The target is a DUF6262 family protein from Arthrobacter.

Target sequence: MRGNPENLRQAARAKHDAALLRAEKGLKAVLRAQEPVTFEGVAAAGGVSKDFLYRIPELRARITKLREQQLPTRRTFITSQYAEASELDTSSIVRTLTAKLATERASHRQELAELNQALAAAHGQILALKRRLPNAESGDGHHISG

Starting binder sequence: SVEEFLEQIDILLDLDVDRIDIIKEILKLAKGVENINILKFLFVLAKEVYDEMPEYSEENDRIYKEVKEKFEELIEELEEEEEEES

Modelled complex:
């Protein structure tokens, strides 16, 4: 009886609905425990994958909204770690990290621009060579300008 | 100041850079750190960046697990060193 398309679809719907129920219970459990809401934490509490949570639009939106509401609490925790570490050293490290990543992004964008220019130049050379062919009929039957 | 620090965090998170690359760079900086409180701060920052990922990726999940394990090793090594020196 396996391989019947309707039975497979019905089993998939039942599995999906069960996972949805577990995910909702997992989210409620995290909230009752007053734990930070994360996709990983909700997935663990509900016995579902993180992938499932991201694929269900309503759950994804609820988790995202709850995380936004908890932002002040998460920021307070980060600042407590900042206070325990040297303020000067910590600020210097974050600035260094930001500057390095920004520099690498700018360099990557420059490389892409140079590659695009080289590609355009190569394309132009190909077109120029095609115009020099005595019998372009075997190609595509029309002349391409540009 | 705390306000200036939070602005620096916002600037970092607003960069048009894949969040997994931010996490990898945080680990690179962590490997040179000898202060355990700074190392713990970097680990918290990496977790915050990971928890803000907009999409699921099995590969990114695997990469973060490796980063987390490396952070835990670095912290354990420094805790052992501080115990021996005290």
């Amino acid at each position: 009886m396996r391989g019947n398309p309707e039975n497979l679809r019905q089993a998939a719907r039942a599995k999906h609905d069960a996972a949805l129920l577990r995910a909702e219970k997992g989210l409620k459990a995290v909230l009752r425990a007053q734990e930070p809401v994360t996709f990983e934490g909700v997935a663990a509490a509900g016995g579902v994958s993180k992938d499932f949570l991201y694929r269900i639009p309503e759950l994804r939106a609820r988790i995202t909204k709850l995380r936004e509401q908890q932002l002040p609490t998460r920021r307070t925790f980060i600042t407590s770690q900042y206070a325990e570490a040297s303020e000067l050293d910590t600020s210097s490290i974050v600035r260094t990290l930001t500057a390095k990543l920004a520099t690498e992004r700018a360099s990557h964008r420059q490389e892409l621009a140079e590659l695009n220019q080289a590609l355009a130049a190569a394309h132009g050379q190909i077109l120029a060579l095609k115009r020099r062919l005595p019998n372009a009929e075997s190609g595509d039957g029309h002349h391409i300008s540009g | 100041s705390v306000e200036e620090f939070l602005e620096q965090i916002d600037i970092l998170l607003d960069l048009d850079v894949d969040r997994i690359d931010i996490i990898k760079e945080i680990l690179k900086l962590a490997k040179g750190v000898e202060n355990i409180n700074i190392l713990k701060f970097l680990f918290v920052l990496a977790k915050e960046v990971y928890d803000e990922m907009p999409e699921y990726s099995e590969e990114n999940d695997r990469i973060y697990k490796e980063v987390k394990e490396k952070f835990e090793e670095l912290i354990e090594e420094l805790e052992e060193e501080e115990e021996e020196e005290s």

All structures and binding outcomes described here were predicted by computation, and none was measured in an assay.

## Variant 1: E25W and D61Q

Introduced into the starting design, the first baseline, E25W and D61Q produced a large loss in predicted binding. The binder's Glu25 had lain against target Leu97 and Leu101 and formed a salt bridge with Lys100, while its Asp61 had paired with target Lys50. Both charges were removed, a plausible cause, but the variant could not be placed reliably on the target, so its contacts were unknown.

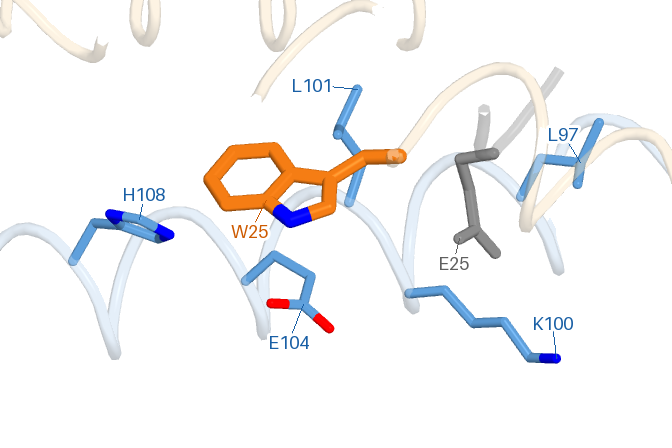
E25W near target Leu97, Lys100, Leu101 and Glu104, with the old side chain gray, the new one orange and target residues blue. Throughout, dashed lines are the polar contacts of just the one model drawn; the text goes by what most predictions agree on, which may be fewer bonds.

## Variant 2: I38L

Carrying I38L, the binder was improved in predicted binding. In its third helix, Ile38 had touched target Asp89 and Ile93, whereas Leu38 met Leu88, and the binder shifted position. Leucine branches farther from the backbone than isoleucine, which may have suited this nonpolar partner. The variant became the baseline.

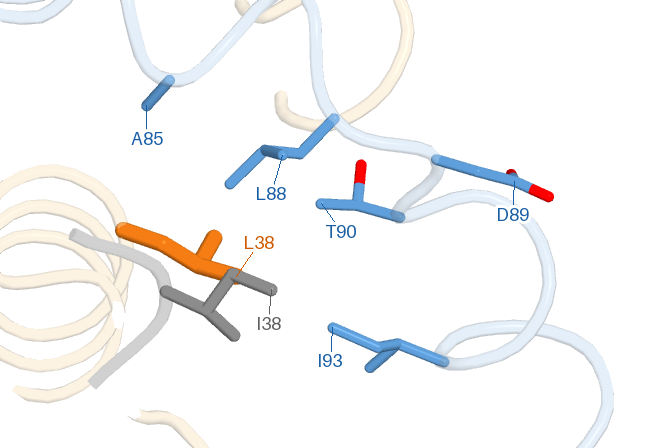
I38L beside target Leu88, Asp89 and Ile93.

## Variant 3: F5N and K28E

For F5N with K28E, the model expected binding to fall steeply. Phe5, in the binder's first helix, had rested on target Thr90 and Ile93; the smaller, polar Asn5 met Ser91 instead, in a shifted pose. Binder residue 28 made no stable contact in either form, so the lost nonpolar surface was the likelier cause. Neither replacement was kept.

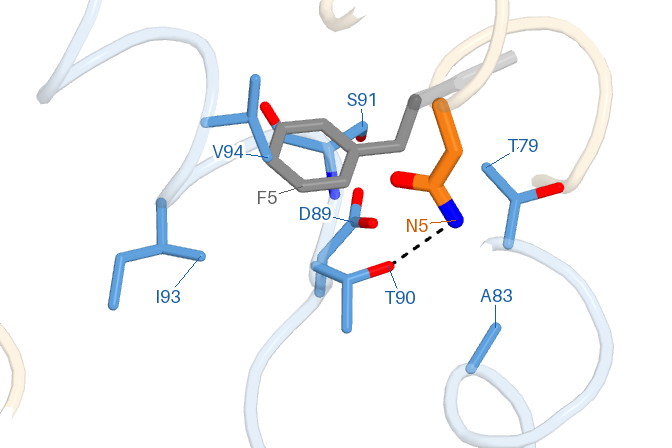
F5N among target Thr90, Ser91, Ile93 and Val94.

## Variant 4: L6Y and V44E

Probably, L6Y and V44E left the binder holding the target more tightly, according to the prediction. Binder Tyr6 lay against target Arg75, as leucine had. Binder Glu44 kept valine's contact with target Ile78, gave up Tyr82 and formed a salt bridge with Arg74, which binder Glu48 released as the pose shifted. An acid suited this arginine-rich stretch, although the credit could not be divided between the replacements. Both entered the baseline.

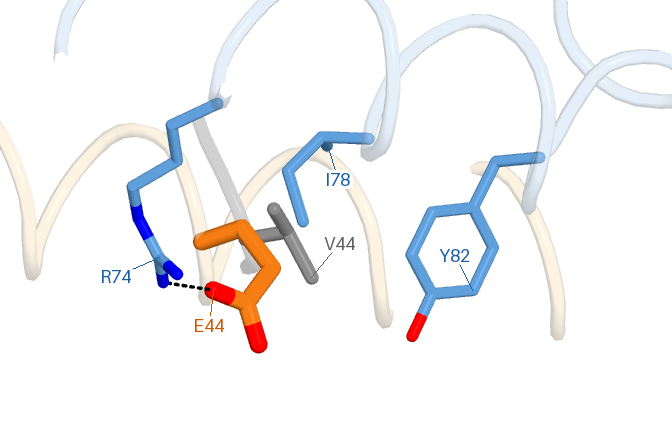
V44E beside target Arg74, Ile78 and Tyr82.

## Variant 5: L15F and E48I

Introduced into the baseline, L15F and E48I produced a large loss in computed binding. The binder's Leu15 had touched target Leu101, Arg105 and His108, of which phenylalanine retained only Arg105. Its Glu48, by then paired with target Arg75, gave way to an isoleucine that touched Arg74 and Ile78 but could form no salt bridge. Either change could have contributed, and both were discarded.

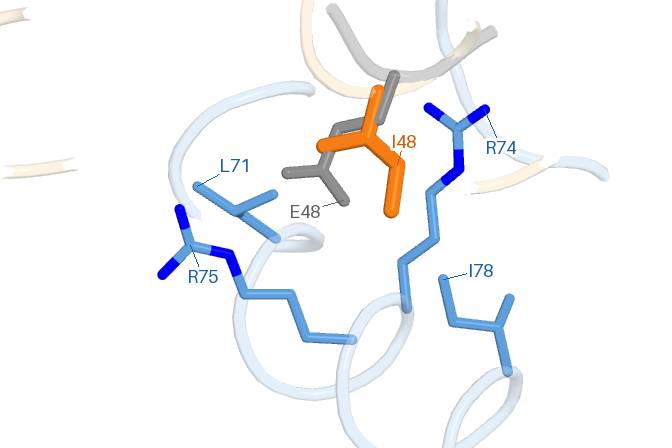
E48I among target Leu71, Arg74, Arg75 and Ile78.

## Variant 6: S1Y, L38F and Y50H

Carrying S1Y, L38F and Y50H, the binder was greatly impaired in predicted binding. At its N terminus, the backbone hydrogen bond to target Thr90 disappeared. Binder Phe38 stayed against target Ala85 and Leu88 but exchanged Thr90 for Ser86, while His50, like the tyrosine before it, only grazed the target. Added bulk around Thr90 may have disturbed the fit. The baseline was retained.

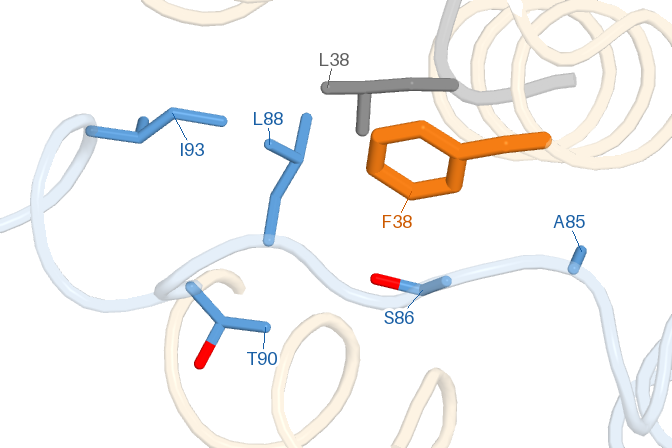
L38F near target Ala85, Ser86, Leu88 and Thr90.

## Variant 7: I11E

For I11E, the model expected binding to fall. The binder's Ile11 had rested against target Leu101, but glutamate merely brushed Thr98, and the pose moved. A charged side chain was presumably a poor substitute in a hydrophobic contact, and the replacement was dropped.

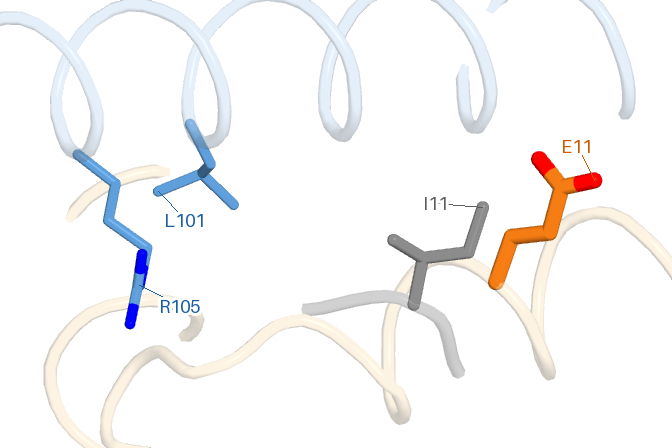
I11E near target Leu101 and Arg105.

## Variant 8: F5I

F5I probably left the modelled binder holding the target about as tightly as the baseline did. Binder Phe5 had spanned target Thr90, Ile93, Val94 and Leu97. Isoleucine reached only Thr90 and Ile93, but binder Gln8 and Ile9 took up contact with Leu97. Together with variant 3, this suggested that nonpolar character mattered more here than an aromatic ring. Phe5 was retained.

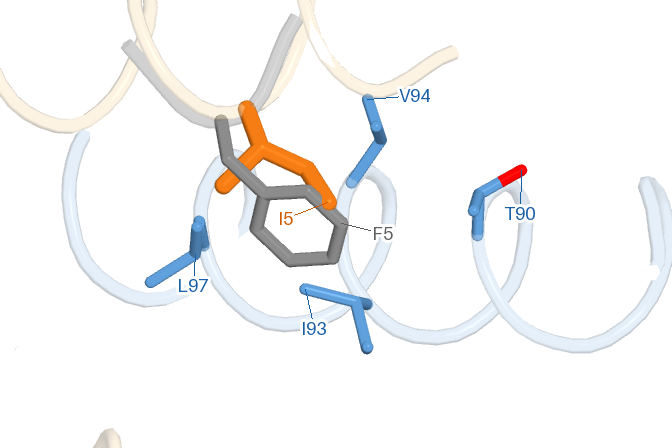
F5I against target Thr90, Ile93, Val94 and Leu97.

## Variant 9: Y50W and D51R

Introduced into the baseline, Y50W and D51R produced a loss in predicted binding. Binder Trp50 gained a hydrogen bond to target Glu40, but binder Lys68 lost its salt bridge to that residue. Binder Arg51 preserved the aspartate's contacts with target Thr38 and Arg67 while bringing a positive charge close to Arg74. Repulsion and the lost pairing may have outweighed the new bond, and neither replacement was kept.

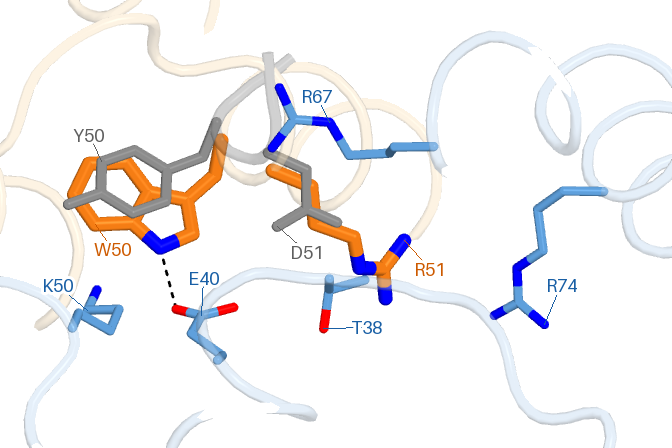
Y50W and D51R near target Thr38, Glu40, Lys50, Arg67 and Arg74.

## Variant 10: L15A, F41H and Y56F

Carrying L15A, F41H and Y56F, the binder was severely impaired in computed binding. Binder Ala15 scarcely reached target Leu101 and Arg105, which leucine had covered. Binder His41 still met target Ile78 and Tyr82, though with a more polar ring, and binder Phe56 still met Lys50, Asp51 and Tyr54. Reduced hydrophobic burial at positions 15 and 41 was a reasonable but untested explanation. The baseline stood.

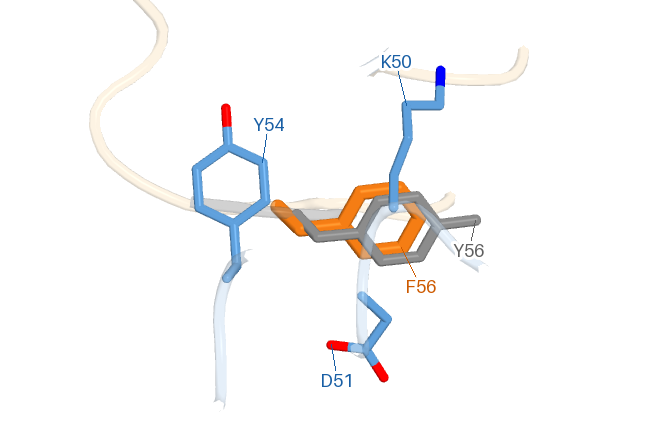
Y56F beside target Lys50, Asp51 and Tyr54.

## Variant 11: L38I and E48N

For L38I with E48N, the model expected binding to fall sharply. Binder Ile38 kept target Ala85 and Leu88 but lost Thr90, and the neutral Asn48 forfeited the salt bridge to target Arg75. The variant thus reversed an earlier favorable replacement and removed a charge pair, and both probably counted against it. It was set aside.

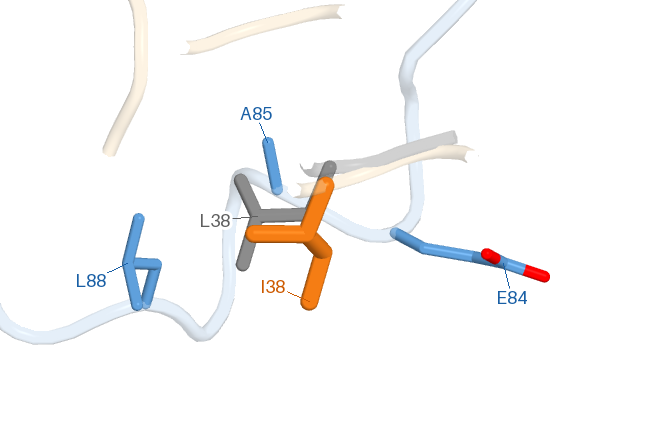
L38I near target Glu84, Ala85 and Leu88, with the old binder laid onto the new pose.

## Variant 12: E48F

Probably, E48F left the modelled binder holding the target far less tightly. Binder Phe48 spread across target Leu71, Arg74, Arg75 and Ile78, but the salt bridge to Arg75 was gone and the pose shifted. This replacement isolated position 48 and, in agreement with variants 5 and 11, implied that broader packing could not make up for the acid. Glu48 stayed.

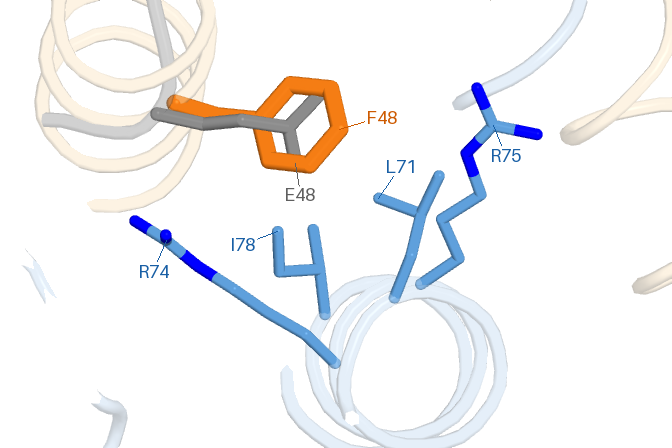
E48F among target Leu71, Arg74, Arg75 and Ile78.

## Variant 13: Y6W and L29Y

Introduced into the baseline, Y6W and L29Y produced a loss in predicted binding. Binder Trp6 kept target Arg75 and added Ile78 and a hydrogen bond to Thr79. In the binder's second helix, however, Tyr29 held only target Ile93, where leucine had also touched Thr96 and Leu97. The larger rings may have forced the accompanying change in pose, and both were rejected.

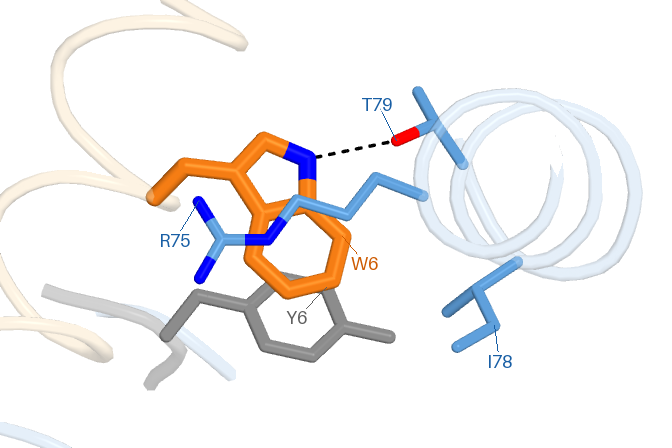
Y6W near target Arg75, Ile78 and Thr79, with the old binder laid onto the new pose.

## Variant 14: Q8S, Y50D and E52Q

Carrying Q8S, Y50D and E52Q, the binder was improved in predicted binding. Binder Ser8 preserved the hydrogen bond to target Thr98 with a shorter side chain, and binder Leu12 came against that threonine. Binder Asp50 turned a marginal contact with target Lys50 into a salt bridge, despite the nearby negative charge of Glu40. Binder Gln52 settled against target Arg67, which glutamate had only skimmed. No replacement could be credited individually, and all three entered the baseline.

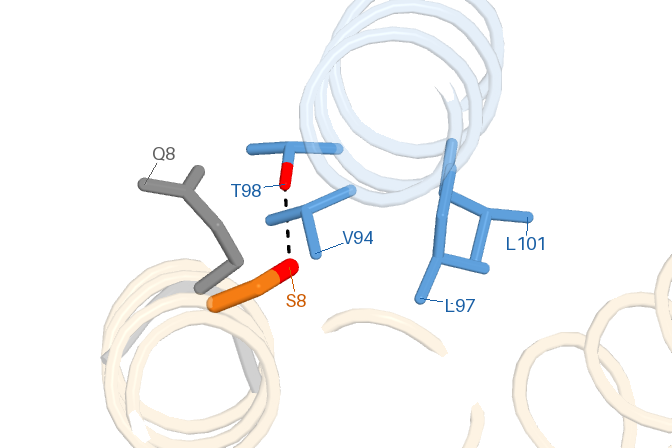
Q8S near target Val94, Leu97, Thr98 and Leu101.

## Variant 15: K28D, E44D and E48I

For K28D, E44D and E48I together, the model expected binding to fall. Binder Asp28 converted a like-charge approach to target Lys100 into a salt bridge. However, the shorter binder Asp44 left target Arg74 to hydrogen-bond with Tyr82, and Ile48 could not pair with Arg75. Losing the arginine pairings apparently outweighed the gain, and the baseline was unchanged.

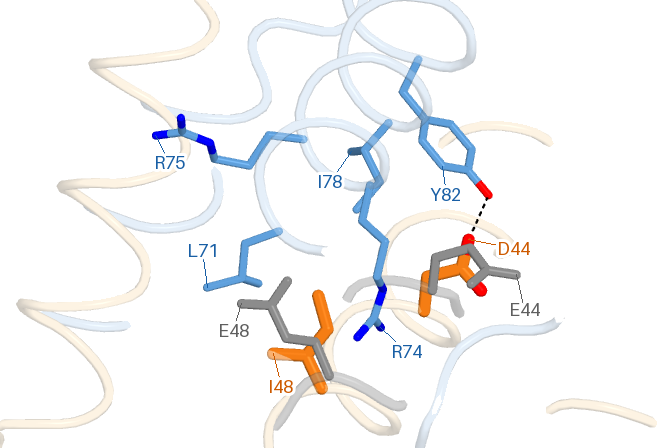
E44D and E48I near target Arg74, Arg75, Ile78 and Tyr82.

## Variant 16: I11E and E82A

I11E and E82A probably left predicted binding about as tight as before. Binder residue 82 made no lasting target contact, and residue 11 only brushed target Thr98, whether isoleucine or glutamate. Unlike in variant 7, Ile11 had no contact with target Leu101 to lose, which may explain the different result. Neither replacement was adopted.

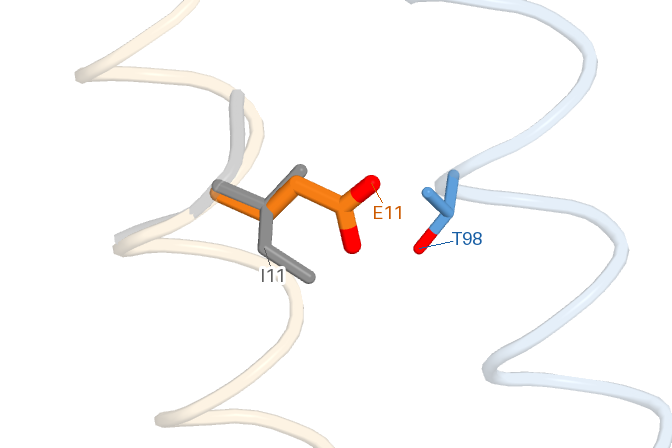
I11E near target Thr98.

## The resulting design

The best design was variant 14, which carried L6Y, Q8S, I38L, V44E, Y50D and E52Q. It was predicted to bind far better than the starting design, with a confidently modelled interface.

Final binder sequence: SVEEFYESIDILLDLDVDRIDIIKEILKLAKGVENINLLKFLFELAKEVDDQMPEYSEENDRIYKEVKEKFEELIEELEEEEEEES

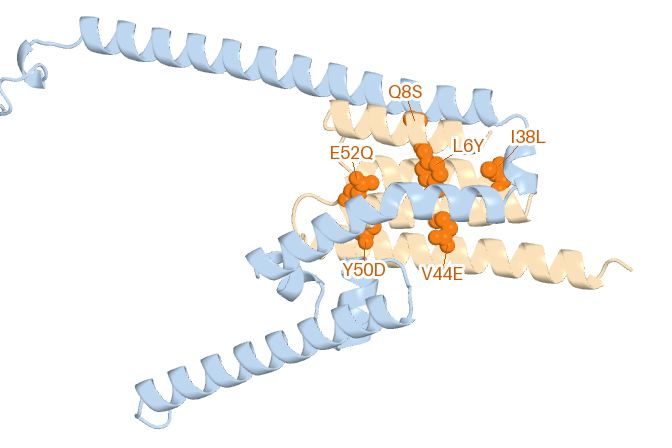
The final complex, with the target pale blue, the binder pale orange and side chains that differ from the start as orange spheres.

## What the target wanted

The predictions favored acids opposite the target's basic residues. The clearest case was binder Glu48, paired with Arg75. Binder Glu44 paired with Arg74, Asp51 with Arg67, Asp50 and Asp61 with Lys50, and Glu25 with Lys100, although these were changed only in combination.

They also favored nonpolar side chains along the target's hydrophobic surfaces: phenylalanine or isoleucine at binder position 5 against Thr90 and Ile93, leucine at 38 against Leu88, and leucine at 29 against Ile93 and Leu97. Binder Leu15 near Arg105 and Phe41 against Ile78 and Tyr82 also appeared worth keeping, and serine at 8 sufficed to hydrogen-bond with Thr98.

The changes to avoid, by these predictions, were removing the acid at 48, placing a positive charge near target Arg74, and making an engaged hydrophobic contact polar. Every variant that enlarged a binder side chain to an aromatic ring at position 15, 25, 29, 38 or 48 was also disfavored, though only at 48 was that change tested alone.